# Mutating a nanobody against a eukaryotic 14 kDa zinc-binding protein

Target, the 14 kDa zinc-binding protein (possibly one domain of it): MSSEKEAALRRLDDSPTIFDKIIKKEIPSTVVYEDEKVLAFRDINPQAPTHILIIPKVKDGLTGLAKAEERHIEILGYLLYVAKVVAKQEGLEDGYRVVINDGPSGCQSVYHIHVHLLGGRQMNWPPG

Starting nanobody (VHH): DVQLVESGGGLVQPGGSLRLSCAASGFTSSISAMSWFRQAPGKEREFIGAINWKTGRTYYADSEKGRFTISRDNSKNTLYLQMNSLRPEDTAVYYCAAGKTAIGYRPEFYDYWGQGTLVTVSS

Co-folded model of the target and the binder:
């Protein structure tokens, strides 16, 4: 089975990921924001001085952005709102970048939708 | 409304331990989170840690090195801060705070505040 087919199957799989362990506090994480719907925590391998992952606590089939349906509009909008709230908490007054990786070409490695908040340095243009 | 009253502050020698309490009263069913902050003279309020009041999950400031432990007693609506291996730089007024919706490390996330209890660590 090719690595592309394996990645596609993992994108379809609604089984637990490492993020479920973080939500359940089964492994250590540095949480910076939490509410009823969302958890935000520091990336263990940061790519910027501030690198935070923002996730819904209930996956609801959102393994990636490509899996979004109309019922997901509210939570997707809320994830972006939380990114703004967390950016203010982190003191990113000069700006930041928000990224959602989708699929293998987007470099998605965990198939539970997550928003990257990157800041604390000059971000490069173009991305990527 | 929610009222918060801290107690347990006082004078302690370096290396000593102290347990602070924060009793919550009023409409406590509205509370989702409780937290501890401190404020040393001339400094801004500093986040120590928080607890999700519904789940009991605890969160600590990045600068916290494991000397402080947050716990609660739901039957008494009371939050605790156990402080061990105290140092002179821990001297501050310690504040209890409660929030209705979210947990974060900035004061703006918290809707209710206690009056504070003074902790002095001096040899």

The site centred on the target strand from Val32 to Asp35, together with loop residue Lys25, strand residue Arg42 and a helix bearing Val85, Gln89 and Glu90. The binder's CDR3 lay against the central strand and the helix, its CDR2 reached Lys25 and Glu34, and its framework Asp62 formed a salt bridge with Arg42.

Numbering is sequential along each chain and follows no antibody scheme. The parent is the best design at the time of each trial. All structures and binding effects, however plausible, were computed rather than measured.

## Trial 1: Ser32→Tyr + Thr58→Ala

The binder with Ser32→Tyr + Thr58→Ala was a stronger predicted hit than the start. In CDR1, serine had made no lasting contact, whereas tyrosine lay along target Glu34, Asp35 and Glu36 and hydrogen-bonded to Glu34, Lys57 and the Asp35 backbone. In CDR2, Ala58 kept the backbone hydrogen bond to target Lys25 but lost threonine's side-chain bond, while binder Arg57 gained contact with target Lys24. The new aromatic contact may have outweighed that loss, though this trial did not separate the mutations. Both were carried forward.

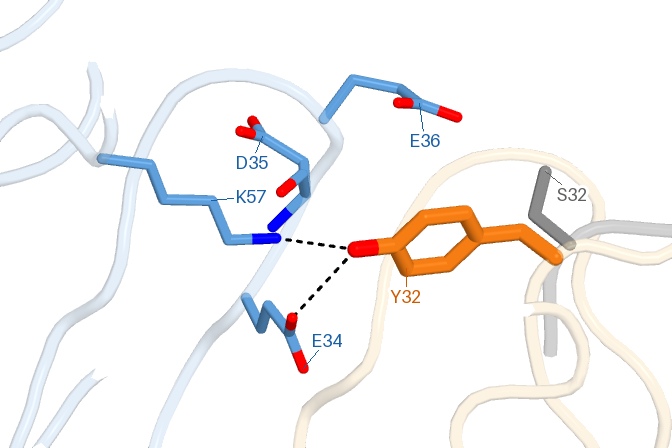
Ser32→Tyr beside target Glu34, Asp35, Glu36 and Lys57, with the old side chain gray, the new one orange and target residues blue. Throughout, dashed lines are the polar contacts of just the one model drawn; the text follows the consensus of the predictions, so the two can differ.

## Trial 2: Ala102→Tyr

With Ala102→Tyr, predicted affinity fell far below the parent's. The small CDR3 alanine had rested against target Tyr33, and the variant could not be placed reliably on the target. A phenol ring was probably too bulky for a space that suited a methyl group.

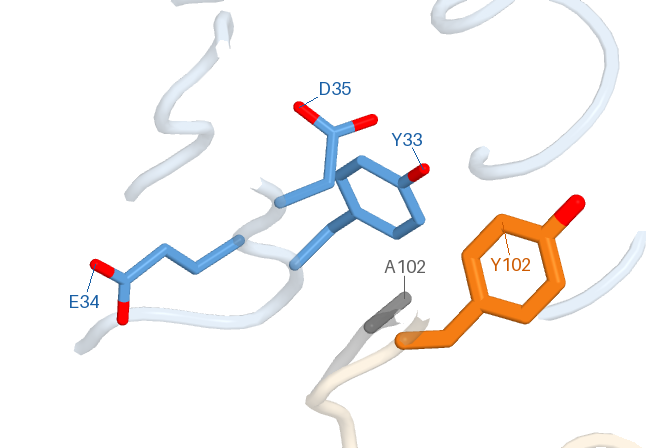
Ala102→Tyr laid onto the parent's pose, near target Tyr33, Glu34 and Asp35.

## Trial 3: Ala58→Ser + Tyr105→Asp

With Ala58→Ser + Tyr105→Asp, modelled association seemed to deteriorate sharply, and no dependable complex emerged. Binder Ala58 had held target Lys25 through its backbone. CDR3 Tyr105 had spanned target Val32, Gln89 and Glu90, hydrogen-bonding to the latter two. Aspartate would remove that ring and bring negative charge near Glu90, a plausible cause, although the serine may have contributed.

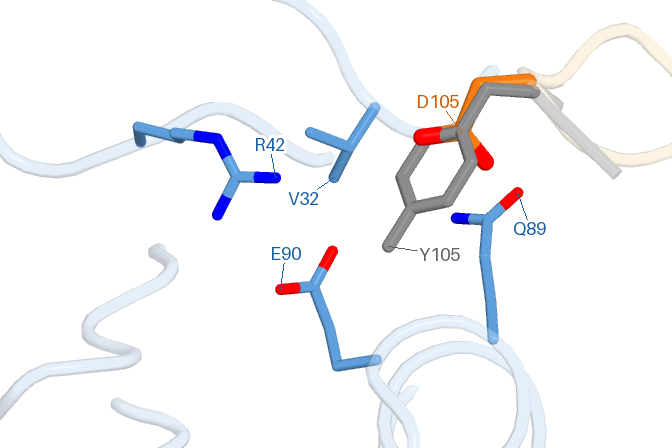
Tyr105→Asp laid onto the parent's pose, near target Val32, Arg42, Gln89 and Glu90.

## Trial 4: Tyr32→Val + Phe109→Val

Binding after Tyr32→Val + Phe109→Val was predicted to be much weaker. Binder Tyr32 had covered the target's acidic stretch from Glu34 to Glu36, and CDR3 Phe109 had nestled among target Tyr33, Val85 and Gln89. Valine probably lacked the reach of either ring, but the variant's placement was uncertain and the loss could not be assigned to one mutation.

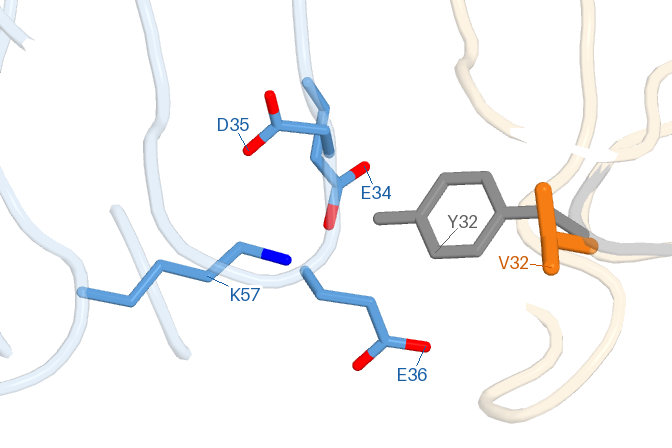
Tyr32→Val laid onto the parent's pose, near target Glu34, Asp35, Glu36 and Lys57.

## Trial 5: Tyr32→Arg + Thr101→Arg

Here Tyr32→Arg + Thr101→Arg was examined, and computed binding was greatly diminished. Binder Tyr32 had lain on the acidic stretch, which CDR3 Thr101 had only grazed. Arginines might seem natural partners for those carboxylates, yet no convincing arrangement resulted. Complementary charge apparently could not substitute for fit.

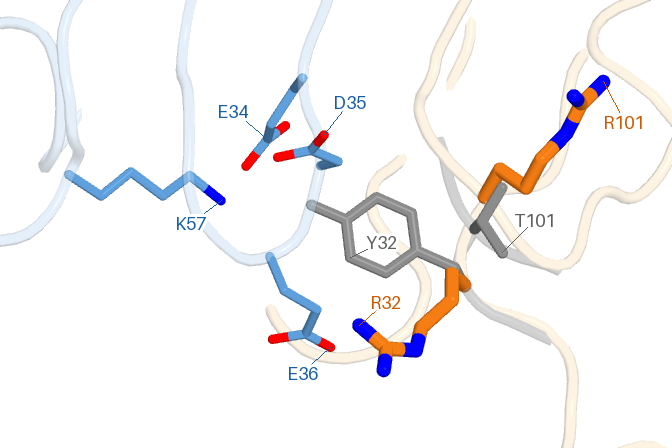
Tyr32→Arg + Thr101→Arg laid onto the parent's pose, near target Glu34, Asp35, Glu36 and Lys57.

## Trial 6: Tyr32→Ser

Against the parent, Tyr32→Ser was predicted to leave the nanobody a far poorer binder. Without the ring and its hydrogen bonds to target Glu34, Asp35 and Lys57, the complex was poorly defined. Because binder Ala58 stayed, this reversion isolated the tyrosine and pointed to it as the source of the gain in trial 1.

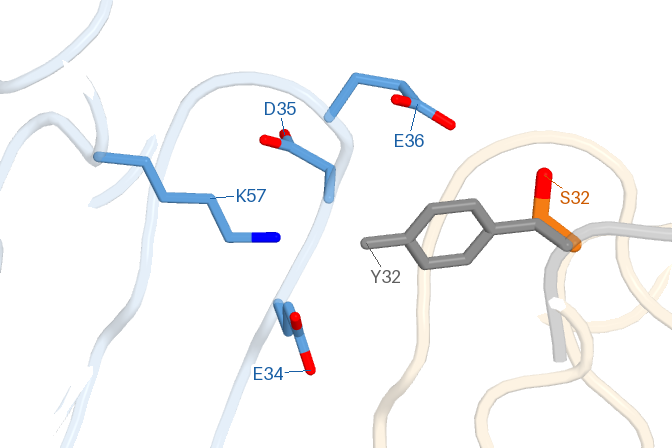
Tyr32→Ser beside target Glu34, Asp35, Glu36 and Lys57.

## Trial 7: Thr101→Val

The binder with Thr101→Val was a stronger predicted hit than the parent. Valine preserved threonine's branched shape while exchanging a hydroxyl for a methyl. Both side chains only skimmed target Glu34, Asp35 and Glu36, so the contacts did not explain the gain. Val101 joined Tyr32 and Ala58 in the parent.

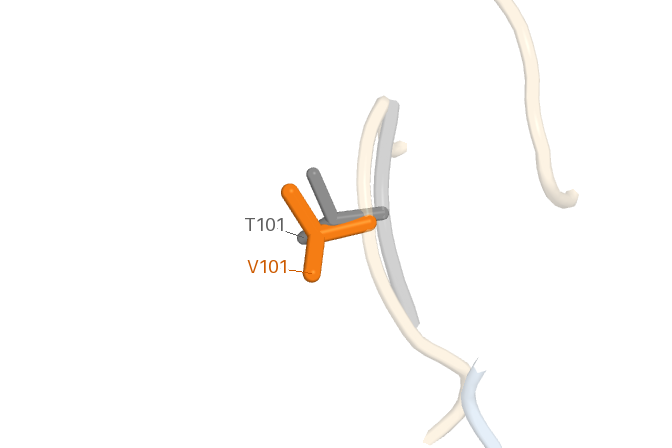
Thr101→Val, with no target residue near enough to be drawn.

## Trial 8: Ile103→Ala

With Ile103→Ala, computed affinity fell steeply. CDR3 Ile103 had formed a backbone-to-backbone hydrogen bond with target Glu34, and the variant had no well-defined binding position. Alanine offers the same backbone groups, so the larger side chain may have served to hold the loop in shape against the strand.

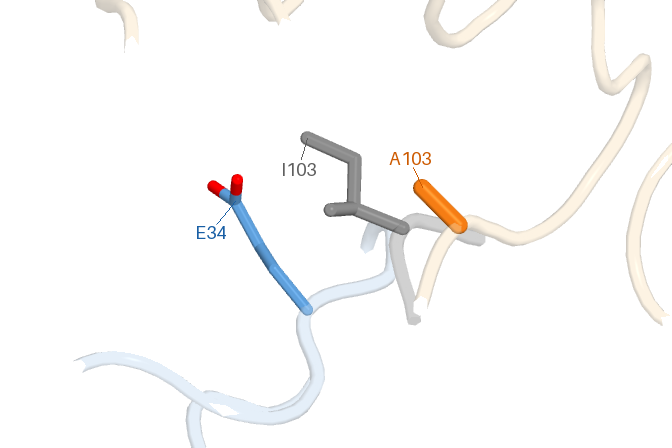
Ile103→Ala laid onto the parent's pose, near target Glu34.

## Trial 9: Gly104→His + Phe109→Ile

With Gly104→His + Phe109→Ile, predicted association seemed to deteriorate severely, leaving the binding geometry unresolved. Binder Gly104 had brushed target Val32 and Gln89, while binder Phe109 had bridged target Tyr33 and the helix. Histidine could have crowded the loop, and isoleucine lacked the flat aromatic face; either or both might have been responsible.

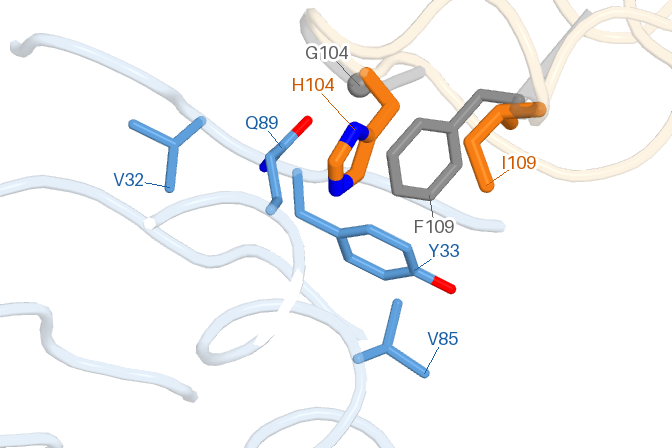
Gly104→His + Phe109→Ile laid onto the parent's pose, near target Val32, Tyr33, Val85 and Gln89.

## Trial 10: Tyr32→Asn

Binding after Tyr32→Asn was modelled as much weaker. In this parent, the tyrosine had covered the acidic stretch and hydrogen-bonded to target Lys57 and the Asp35 backbone. Asparagine gave no trustworthy complex, suggesting that hydrogen-bonding ability was insufficient without the ring's length and surface.

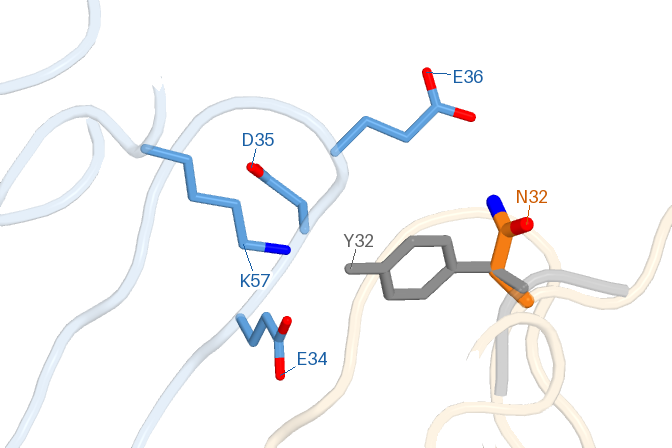
Tyr32→Asn beside target Glu34, Asp35, Glu36 and Lys57.

## Trial 11: Ile103→Leu

Here Ile103→Leu was examined, and predicted binding was essentially unaffected. Leucine preserved the backbone pairing with target Glu34. Set beside the alanine result, this suggested that hydrophobic bulk mattered more than exact branching. The parent kept isoleucine.

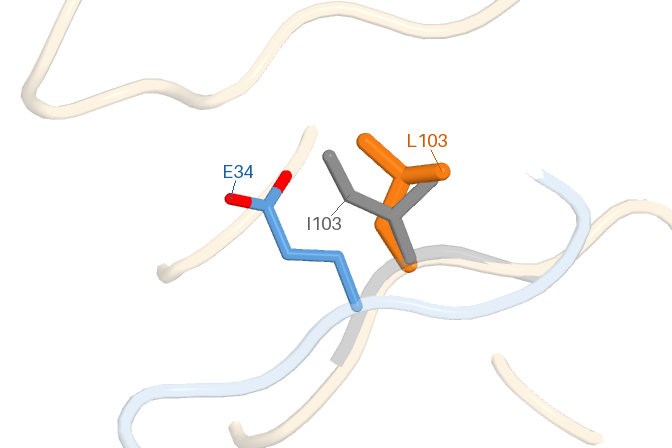
Ile103→Leu beside target Glu34.

## Trial 12: Tyr105→Asn

Against the parent, Tyr105→Asn was predicted to give a much poorer binder. Asparagine still touched target Gln89 and bonded to it through the binder backbone. It lost the packing against target Val32 and Glu90, along with the hydrogen bonds to Glu90 and the Gln89 backbone. The short amide apparently could not span strand and helix, which also fitted the result with aspartate.

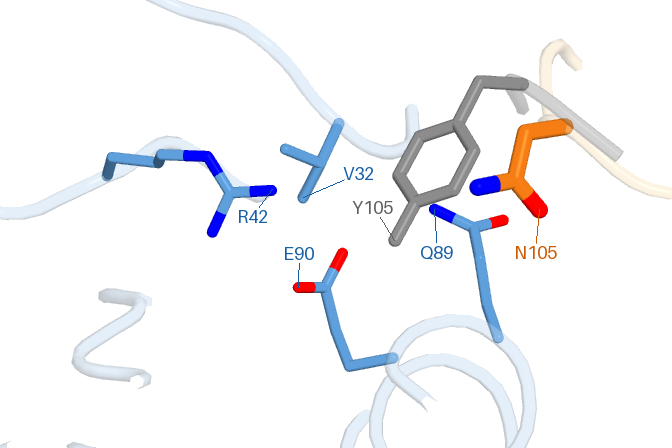
Tyr105→Asn beside target Val32, Arg42, Gln89 and Glu90.

## Trial 13: Arg57→Asn

The binder with Arg57→Asn was a stronger computed hit than the parent. The CDR2 arginine had hydrogen-bonded to the target Ile23 backbone and leaned on Lys24 and Lys25, whereas asparagine retained only the Lys25 contact. Lost contacts did not explain a gain, but removing a positive charge beside the lysines may have eased repulsion. Asn57 was carried forward.

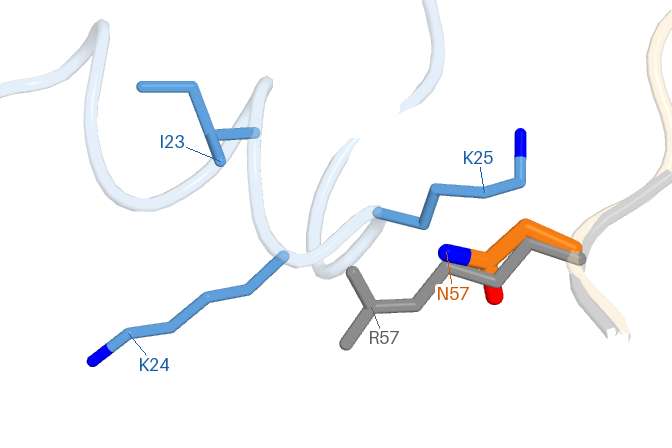
Arg57→Asn beside target Ile23, Lys24 and Lys25.

## Trial 14: Gly104→Pro

With Gly104→Pro, modelled affinity fell sharply. Glycine had made only glancing contact with target Val32 and Gln89, yet the proline variant could not be positioned with any certainty. Proline restricts the backbone and may have distorted CDR3 between its anchors, Ile103 and Tyr105.

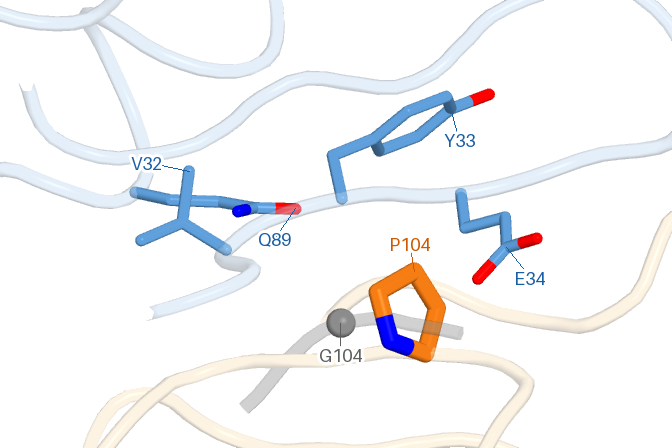
Gly104→Pro beside target Val32, Tyr33, Glu34 and Gln89.

## Trial 15: Asn57→Tyr

With Asn57→Tyr, predicted association seemed to hold. Tyrosine, also uncharged, rested against target Lys25 as asparagine had. Binder Tyr59 gained a hydrogen bond to Lys25, while binder Ala58 lost its backbone bond to that lysine and binder Asn52 lost its bond to target Glu34. These shifts may have roughly cancelled, and the parent kept Asn57.

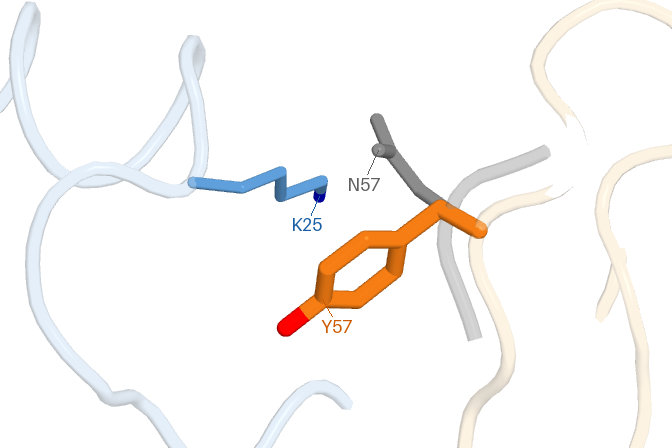
Asn57→Tyr beside target Lys25.

## Trial 16: Tyr32→Arg + Asn57→Tyr

Binding after Tyr32→Arg + Asn57→Tyr was predicted to be far weaker. Binder Tyr32 had covered the acidic stretch and Asn57 had touched target Lys25, but the variant yielded no reliable interface. Since Asn57→Tyr alone had been tolerated, the arginine was the likelier cause.

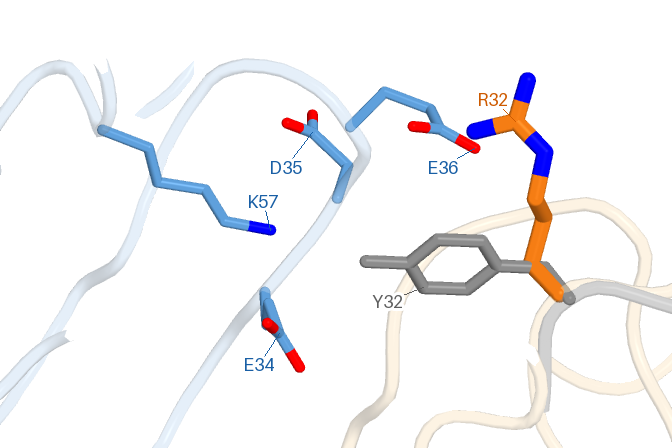
Tyr32→Arg laid onto the parent's pose, near target Glu34, Asp35, Glu36 and Lys57.

## Final design: Ser32→Tyr + Arg57→Asn + Thr58→Ala + Thr101→Val

The best design came from trial 13: DVQLVESGGGLVQPGGSLRLSCAASGFTSSIYAMSWFRQAPGKEREFIGAINWKTGNAYYADSEKGRFTISRDNSKNTLYLQMNSLRPEDTAVYYCAAGKVAIGYRPEFYDYWGQGTLVTVSS

It was predicted to bind far better than the start, with a confidently modelled interface.

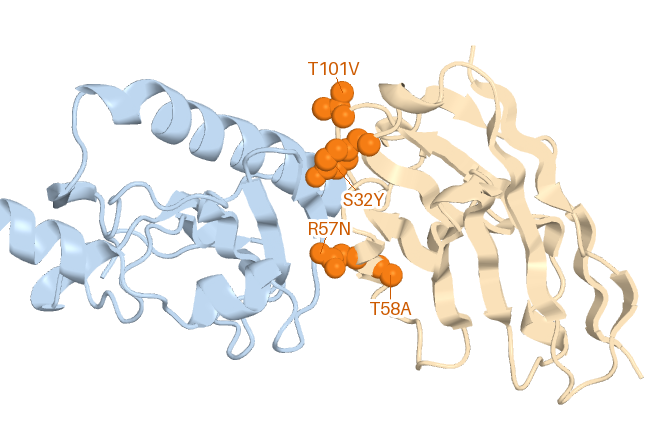
The whole final complex, with the target pale blue, the binder pale orange and side chains that differ from the start as orange spheres.

## What the predictions favored

The predictions favored aromatic binder residues around the target strand. Tyr32 covered the acidic stretch, and Tyr105 linked target Val32 to Gln89 and Glu90. Binder Phe109 met target Tyr33, Val85 and Gln89, although it was never mutated alone. Within CDR3, the preferred run was a small Ala102, a bulky aliphatic residue at 103 pairing its backbone with target Glu34, and Gly104. Valine outranked threonine at 101 for unclear reasons.

Beside target Lys25, an uncharged asparagine or tyrosine suited binder position 57. Untested supporting contacts ran from binder Asn52 and Tyr59 to target Glu34, with salt bridges from binder Lys54 and Asp62 to target Glu36 and Arg42, respectively.

The predictions argued against shortening binder Tyr32, Ile103 or Tyr105, and against a large ring at 102, proline at 104 or arginine at 57. They also disfavored trading Tyr32 for arginine, however acidic the facing surface.